# Tuning a nanobody against mono-oxygenase ydhR

The target is mono-oxygenase ydhR from Paracoccus.

Target sequence: MQMIAHYTIRDEATFRAAFDADAEDRGLNGLSLLQLWREEATSIWALFSVSDAKAARAYLDGGARVFDSQAGVTARSHHFVETA

Starting nanobody, numbered sequentially along the chain: QVQLQESGGGLVQAGGSLRLSCAASGSIYRIYSMGWYRQAPGKQRELVAAIKNGRVYAYANSVKGRFTISRDNAANTVYLQMNSLKPEDTAVYYCNVWVINRGGYYDEYWGQGTQVTVSS

Structure prediction before any mutation:
Amino acid sequence: MQMIAHYTIRDEATFRAAFDADAEDRGLNGLSLLQLWREEATSIWALFSVSDAKAARAYLDGGARVFDSQAGVTARSHHFVETA
Amino acid sequence: QVQLQESGGGLVQAGGSLRLSCAASGSIYRIYSMGWYRQAPGKQRELVAAIKNGRVYAYANSVKGRFTISRDNAANTVYLQMNSLKPEDTAVYYCNVWVINRGGYYDEYWGQGTQVTVSS
């Protein structure tokens, strides 16, 4: 299972510092980064492998809100996906 | 329900040091994150440093090696030691605290802000 996320951000440098620092907390909740893309200066995409879907969903609804605030994320979406 | 008391700001010459403190009190079930943001005139508020889950979570690139965040868990207090201060560090510094309440909801609290001015 994988997860695709999109972030609308205020500033890339701030986002990147918080995003890199969040790696351990994401990993404890079953999310491991596979790829990070810049679409535009304020538009970031990420792909994660998902080792624990329940923990990942709980994190996205809870502690990830703290990440959003600290990273300057103004909008976030995420989609859990499987290989077709 | 949560009150934040900030202290430690002021005027300092470039190269000098300041230590900011922020004590959280009130109805606190669990602190999830404590940290510092700053806002310079005409700029957006930016994260300076944070502690999350009992460990240092992040530093802004511009302060790495110069600023140190620490926490006294018994006193629910976060500190920011600011060394080798530069004029570009001049800003209002805000304490930020995230708590988890008994219902499992995350709530955010901000301090009133403390001015740090670094003269050349």
């Amino acid at each position: 299972m994988q997860m695709i996320a999109h972030y609308t951000i205020r500033d890339e440098a701030t986002f990147r510092a918080a995003f890199d620092a969040d790696a351990e907390d994401r990993g404890l909740n079953g999310l491991s980064l596979l790829q990070l893309w810049r679409e535009e200066a304020t538009s970031i995409w990420a792909l994660f492998s998902v080792s624990d879907a329940k923990a990942a969903r709980a994190y996205l609804d809870g502690g990830a809100r703290v990440f959003d605030s600290q990273a300057g994320v103004t909008a976030r979406s995420h989609h859990f996906v499987e290989t077709a | 329900q949560v009150q934040l008391q900030e202290s430690g700001g002021g005027l300092v010459q470039a190269g000098g040091s300041l230590r900011l403190s922020c004590a959280a009190s009130g109805s606190i079930y669990r602190i999830y994150s404590m940290g510092w943001y700053r806002q310079a005139p005409g700029k957006q508020r930016e994260l300076v440093a944070a502690i999350k889950n009992g460990r240092v979570y992040a530093y802004a690139n511009s302060v790495k090696g110069r600023f140190t965040i620490s926490r006294d868990n018994a006193a629910n207090t976060v500190y920011l030691q600011m060394n080798s201060l530069k004029p570009e560090d001049t800003a209002v510094y805000y304490c930020n605290v995230w708590v988890i309440n008994r219902g499992g909801y995350y709530d955010e609290y901000w301090g009133q802000g403390t001015q740090v001015t670094v003269s050349s």

All structures and binding effects here are computed predictions, not laboratory measurements.

## Along the target's helices

In the binder, S33 hydrogen-bonds to target Q70, R55 forms a salt bridge with target E24, and W98 rests against target R65, V66 and S69. Do S33->L, R55->N and W98->T weaken the interaction?

Yes, the predicted interaction weakens sharply, leaving no reliable binding pose. Losing a hydroxyl, a charge or a broad ring could each contribute. The starting design remains the baseline.

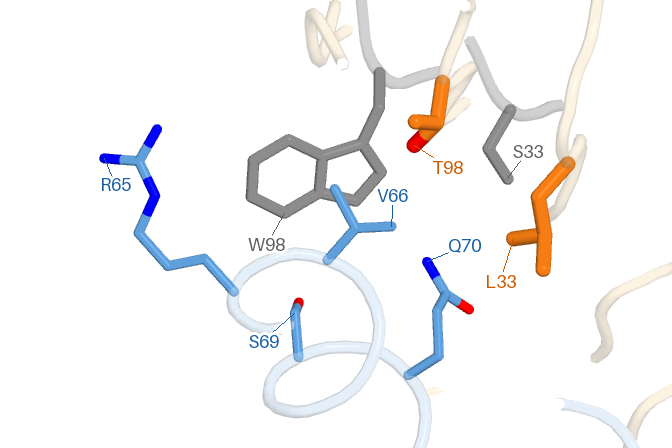
W98->T and S33->L near target R65, V66, S69 and Q70, with old side chains gray, new ones orange and target residues blue. Only one of the repeated predictions is pictured each time, with dashes for its possible hydrogen bonds; the text counts only contacts that most of the models share.

Binder Y29 has no steady contact, while N53 hydrogen-bonds to target D25. Binder Y106 covers target G62, G63 and V66, with a backbone hydrogen bond to R65. Is binding diminished by Y29->F, N53->R and Y106->F?

No; predicted binding is enhanced, and this candidate becomes the baseline. Binder F29 stays uninvolved, F106 keeps the tyrosine's contacts, and Y37 gains a hydrogen bond to target Q70's backbone. R53 forms a salt bridge with target D25, a plausible but unisolated source of the gain.

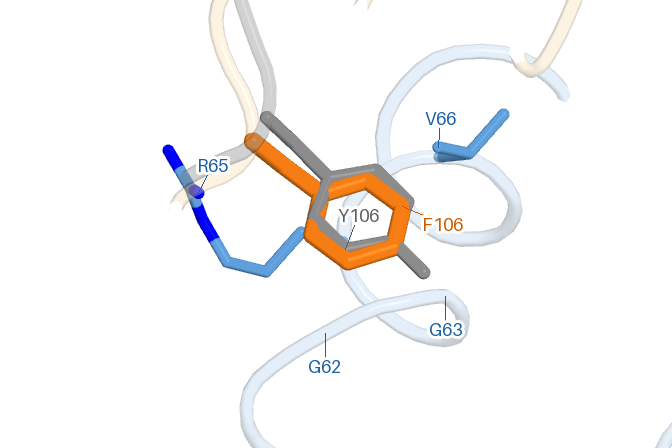
Y106->F beside target G62, G63, R65 and V66.

Binder E108 hydrogen-bonds to target S69. Could E108->G cost the binder some grip?

Yes, the modelled grip loosens. Glycine makes no lasting contact, suggesting that the hydrogen bond is useful in this baseline.

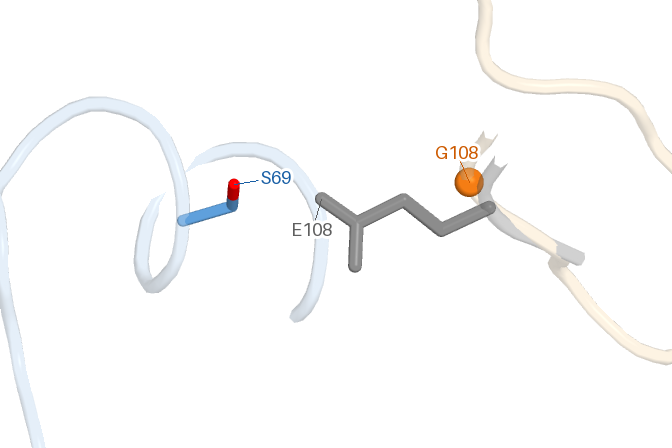
E108->G near target S69.

Binder R55 pairs with target E24, while the rings of W98 and F106 meet the helix around target V66. Do R55->K, W98->Y and F106->L weaken the interaction?

Yes, the computed interaction is far weaker, and no dependable pose emerges. Since lysine keeps the charge, the smaller side chains at 98 and 106 are reasonable suspects.

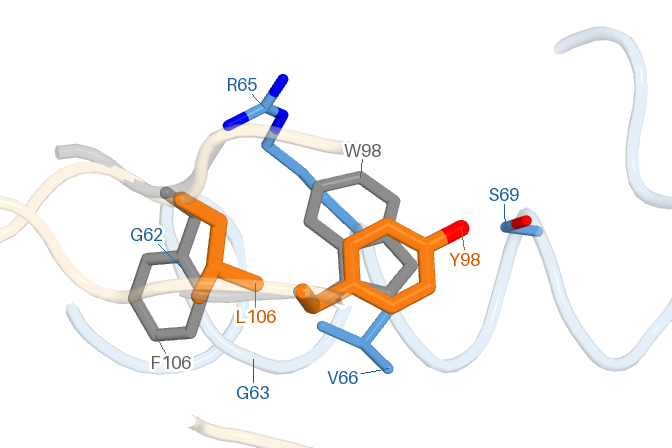
F106->L and W98->Y, overlaid on the baseline's pose, with target G62, G63, R65, V66 and S69.

## CDR2 and its neighboring loops

Binder A58, in CDR2, has no regular partner on the target. Is binding diminished in the A58->I candidate?

No; predicted binding is greatly enhanced, and I58 joins the baseline. Binder I58 and V56 now lean on target A21, while binder Y57 gives up that contact and its hydrogen bonds to target A18 and D22. The larger nonpolar side chain probably suits this alanine-rich helix face.

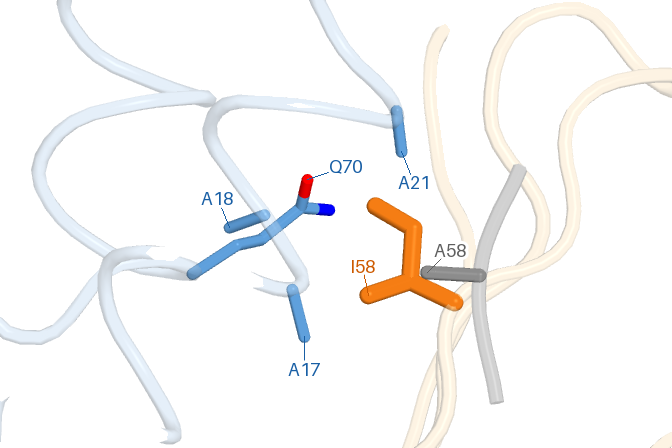
A58->I among target A17, A18, A21 and Q70.

Binder Y32 and F106 both touch target G63 and V66, and K52 forms salt bridges with target D22 and D25. Could Y32->L, K52->V and F106->Y cost some grip?

Yes, the expected grip loosens greatly. L32 loses contact and V52 only grazes target D25 and Q70. Y106 slips off target V66, though I58 gains target A18. Removing the charge that faces two aspartates is a likely contributor.

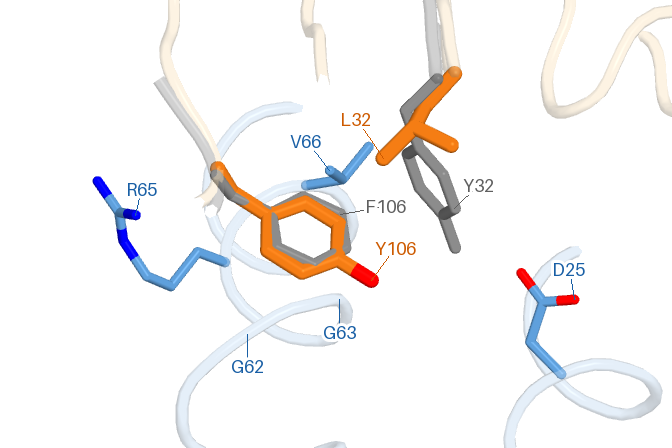
F106->Y and Y32->L with target D25, G62, G63, R65 and V66.

Binder A50 just brushes target Q70, while Y32 and F106 share target G63 and V66. Do Y32->H, A50->I and F106->Y weaken the interaction?

Yes, the predicted interaction weakens. I50 presses against target Q70, Y106 retains the old contacts, and binder Y57 regains target A21 and D22. However, H32 holds only target V66, and binder Y37 loses target S69, which may outweigh those gains.

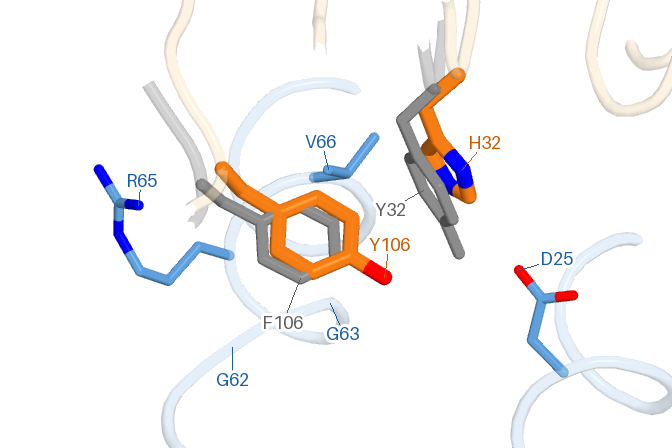
F106->Y and Y32->H with target D25, G62, G63, R65 and V66.

Binder K52 pairs with target D22 and D25, I58 sits on target A21, and E108 now only skims target S69. Is binding diminished by K52->R, I58->D and E108->S?

Yes, modelled binding is greatly diminished, with no trustworthy pose. Aspartate plausibly fits poorly against the target's alanines, though the other mutations may matter too.

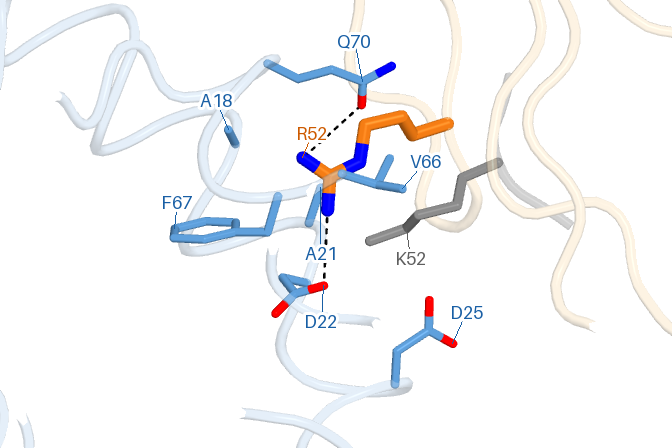
K52->R amid target A18, A21, D22, D25, V66, F67 and Q70.

Binder S33 bonds to target Q70, R53 now bridges target E24 and D25, and I58 meets target A21. Could S33->L, R53->H and I58->D loosen the grip?

Yes, the predicted grip loosens drastically, and the binder cannot be placed with confidence. All three mutations could contribute, since leucine lacks a hydroxyl, histidine is mostly neutral, and aspartate brings charge to a nonpolar patch.

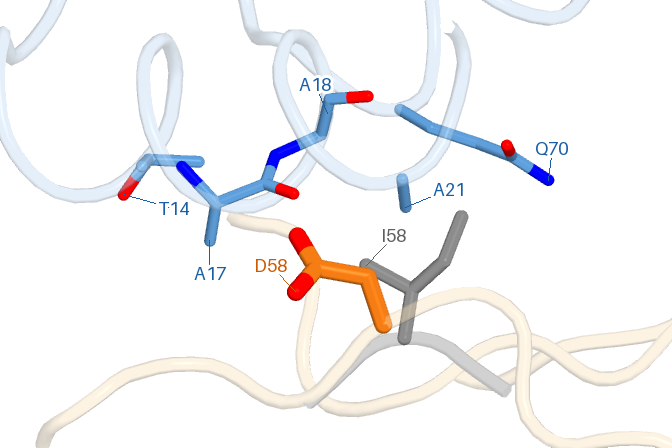
I58->D, overlaid on the baseline's pose, with target T14, A17, A18, A21 and Q70.

Binder Y32 lies against target G63 and V66, I58 touches target A21, and Y59 grazes target A17. Do Y32->N, I58->V and Y59->L weaken the interaction?

Yes, the computed interaction weakens greatly. N32 hardly reaches target V66, V58 shifts to target A18, and L59 has no steady partner. Binder Y57 returns to target A21 and D22, but binder Y37 loses contacts with target S69 and Q70. The smaller side chains may fill the interface less well.

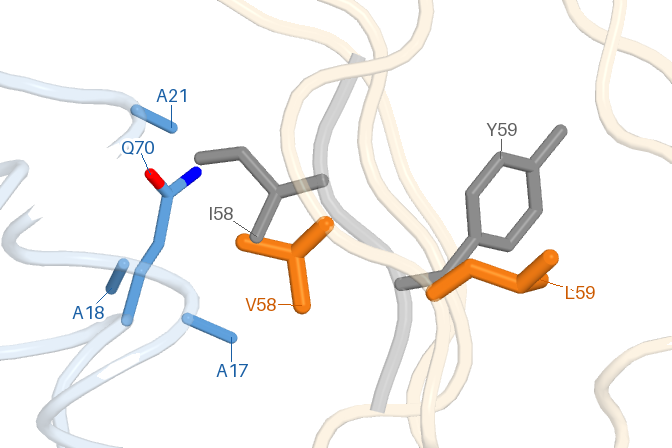
I58->V and Y59->L near target A17, A18, A21 and Q70.

## CDR1, CDR3 and the surface around V66

Binder Y32 contacts target G63 and V66, S33 bonds to target Q70, and R53 pairs with target E24 and D25. Is binding diminished by Y32->S, S33->D and R53->G?

Yes, predicted binding falls steeply, and no convincing pose remains. The candidate sheds a ring and becomes more negative beside an acidic patch, both plausible liabilities.

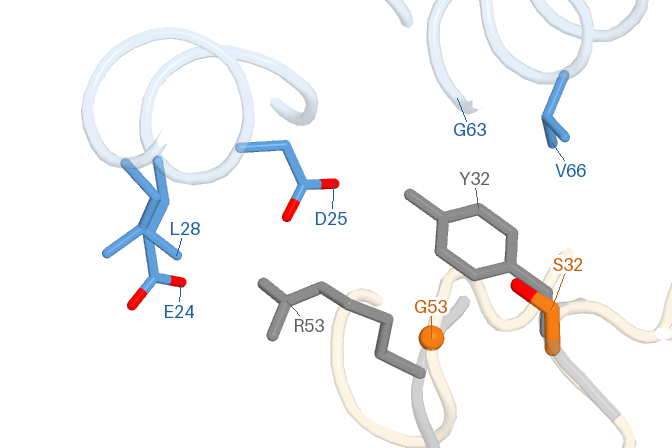
R53->G and Y32->S, overlaid on the baseline's pose, with target E24, D25, L28, G63 and V66.

Binder S33 engages target Q70, F106 covers target G62, G63 and V66, and E108 brushes target S69. Could S33->G, F106->L and E108->Y cost some grip?

Yes, the modelled grip is far looser. The pose is too uncertain to read contacts from, but losing the hydroxyl and the flat ring may undermine the hold on this helix.

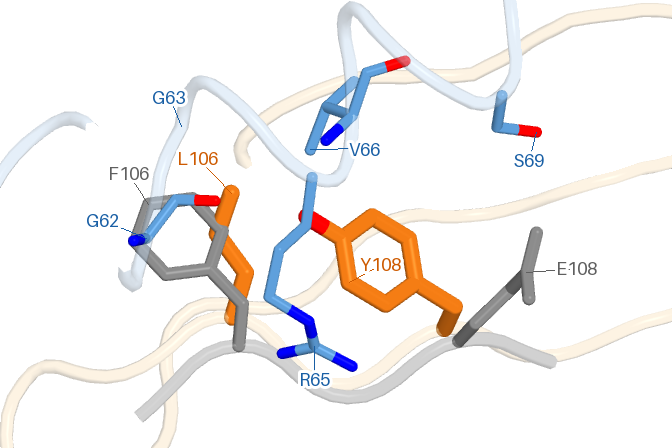
F106->L and E108->Y, overlaid on the baseline's pose, with target G62, G63, R65, V66 and S69.

Binder Y105 makes no sustained target contact. Does Y105->S weaken the interaction?

No, the predicted interaction is essentially unaffected, and the baseline stands. Binder Y32 loses target G63, while S105 stays clear of the target, which probably explains the tolerance.

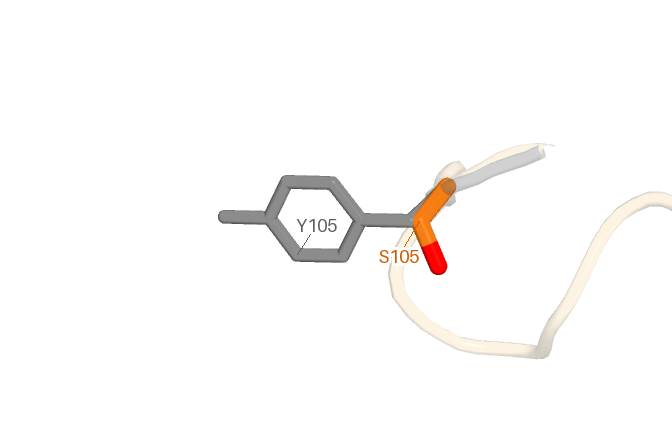
Y105->S, with no target residue close enough to draw.

Binder F106 lies across target G62, G63 and V66. Is binding diminished in the F106->R candidate?

Yes, computed binding is diminished. Arginine keeps the backbone bond to target R65 but loses target G62, and new contacts from binder Y32, K52 and I58 do not compensate. Glycines leave the helix backbone exposed, and a flat ring likely covers it better than a flexible, charged chain.

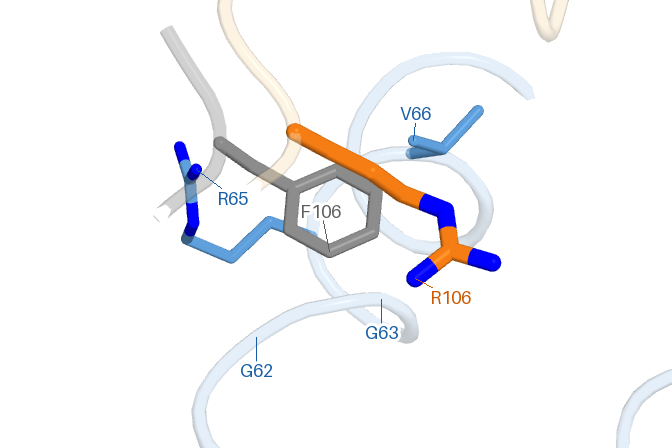
F106->R beside target G62, G63, R65 and V66.

In this baseline, binder Y57 and Y105 lack steady contacts, and E108 only skims target S69. Could Y57->F, Y105->S and E108->G cost some grip?

No, the predicted grip tightens, and all three enter the baseline. None of the new residues holds the target, while binder Y32 trades target G63 for a hydrogen bond to target D25. The contacts do not clearly explain the gain. E108->G may be affordable now because its hydrogen bond had already faded.

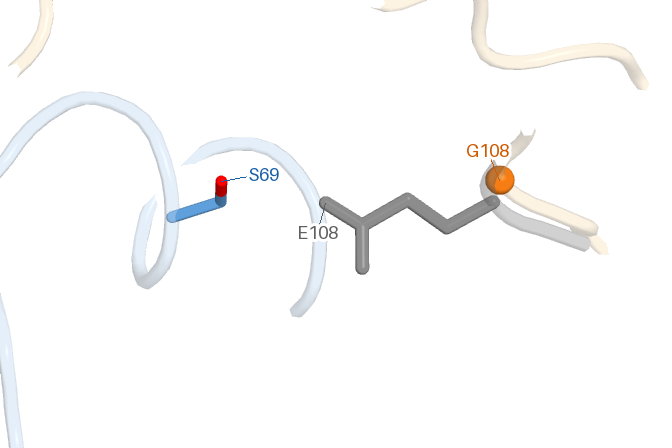
E108->G next to target S69.

Binder Y32 now contacts target D25 and V66, R53 bridges target E24 and D25, and F106 covers target G62, G63 and V66. Do Y32->G, R53->F and F106->W weaken the interaction?

Yes, the modelled interaction weakens greatly. W106 preserves the contacts, but G32 makes none, and F53 rests on target D25 without salt bridges. Those losses are the likelier causes.

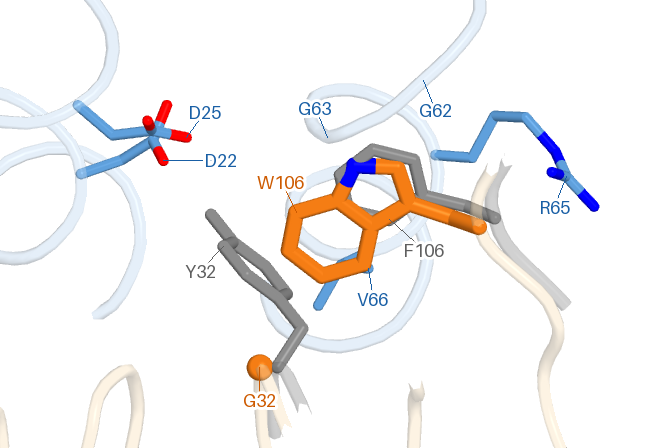
F106->W and Y32->G with target D22, D25, G62, G63, R65 and V66.

## The whole interface

The best design carries Y29->F, N53->R, Y57->F, A58->I, Y105->S, Y106->F and E108->G. It has a confidently modelled interface and is predicted to bind far better than the start.

Final sequence: QVQLQESGGGLVQAGGSLRLSCAASGSIFRIYSMGWYRQAPGKQRELVAAIKRGRVFIYANSVKGRFTISRDNAANTVYLQMNSLKPEDTAVYYCNVWVINRGGSFDGYWGQGTQVTVSS

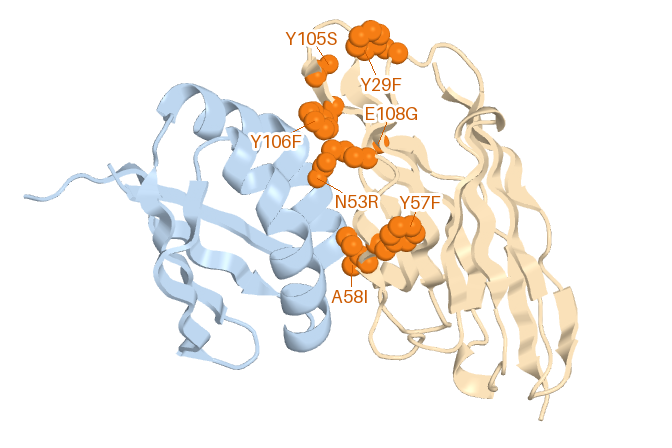
The final complex, with the target pale blue, the binder pale orange and side chains that differ from the start as orange spheres.

The predictions favor positive charges at binder 52 and 53, facing target D22, E24 and D25, and a sizeable nonpolar residue at 58, joining binder V56 on the target's A18 and A21 patch. They favor aromatic rings at binder 32, 98 and 106 around target V66. Binder S33 and Y37 supply hydrogen bonds around target S69 and Q70, binder L47 adds packing there, and binder Q44 reaches target R10.

Binder 105 tolerates a small residue, while glycine at 108 depends on context. The predictions disfavor arginine at 106. On the less direct evidence of combined mutations, they also argue against shrinking the contacting rings, replacing S33, removing the positive charges at 52 and 53, or placing aspartate at 58.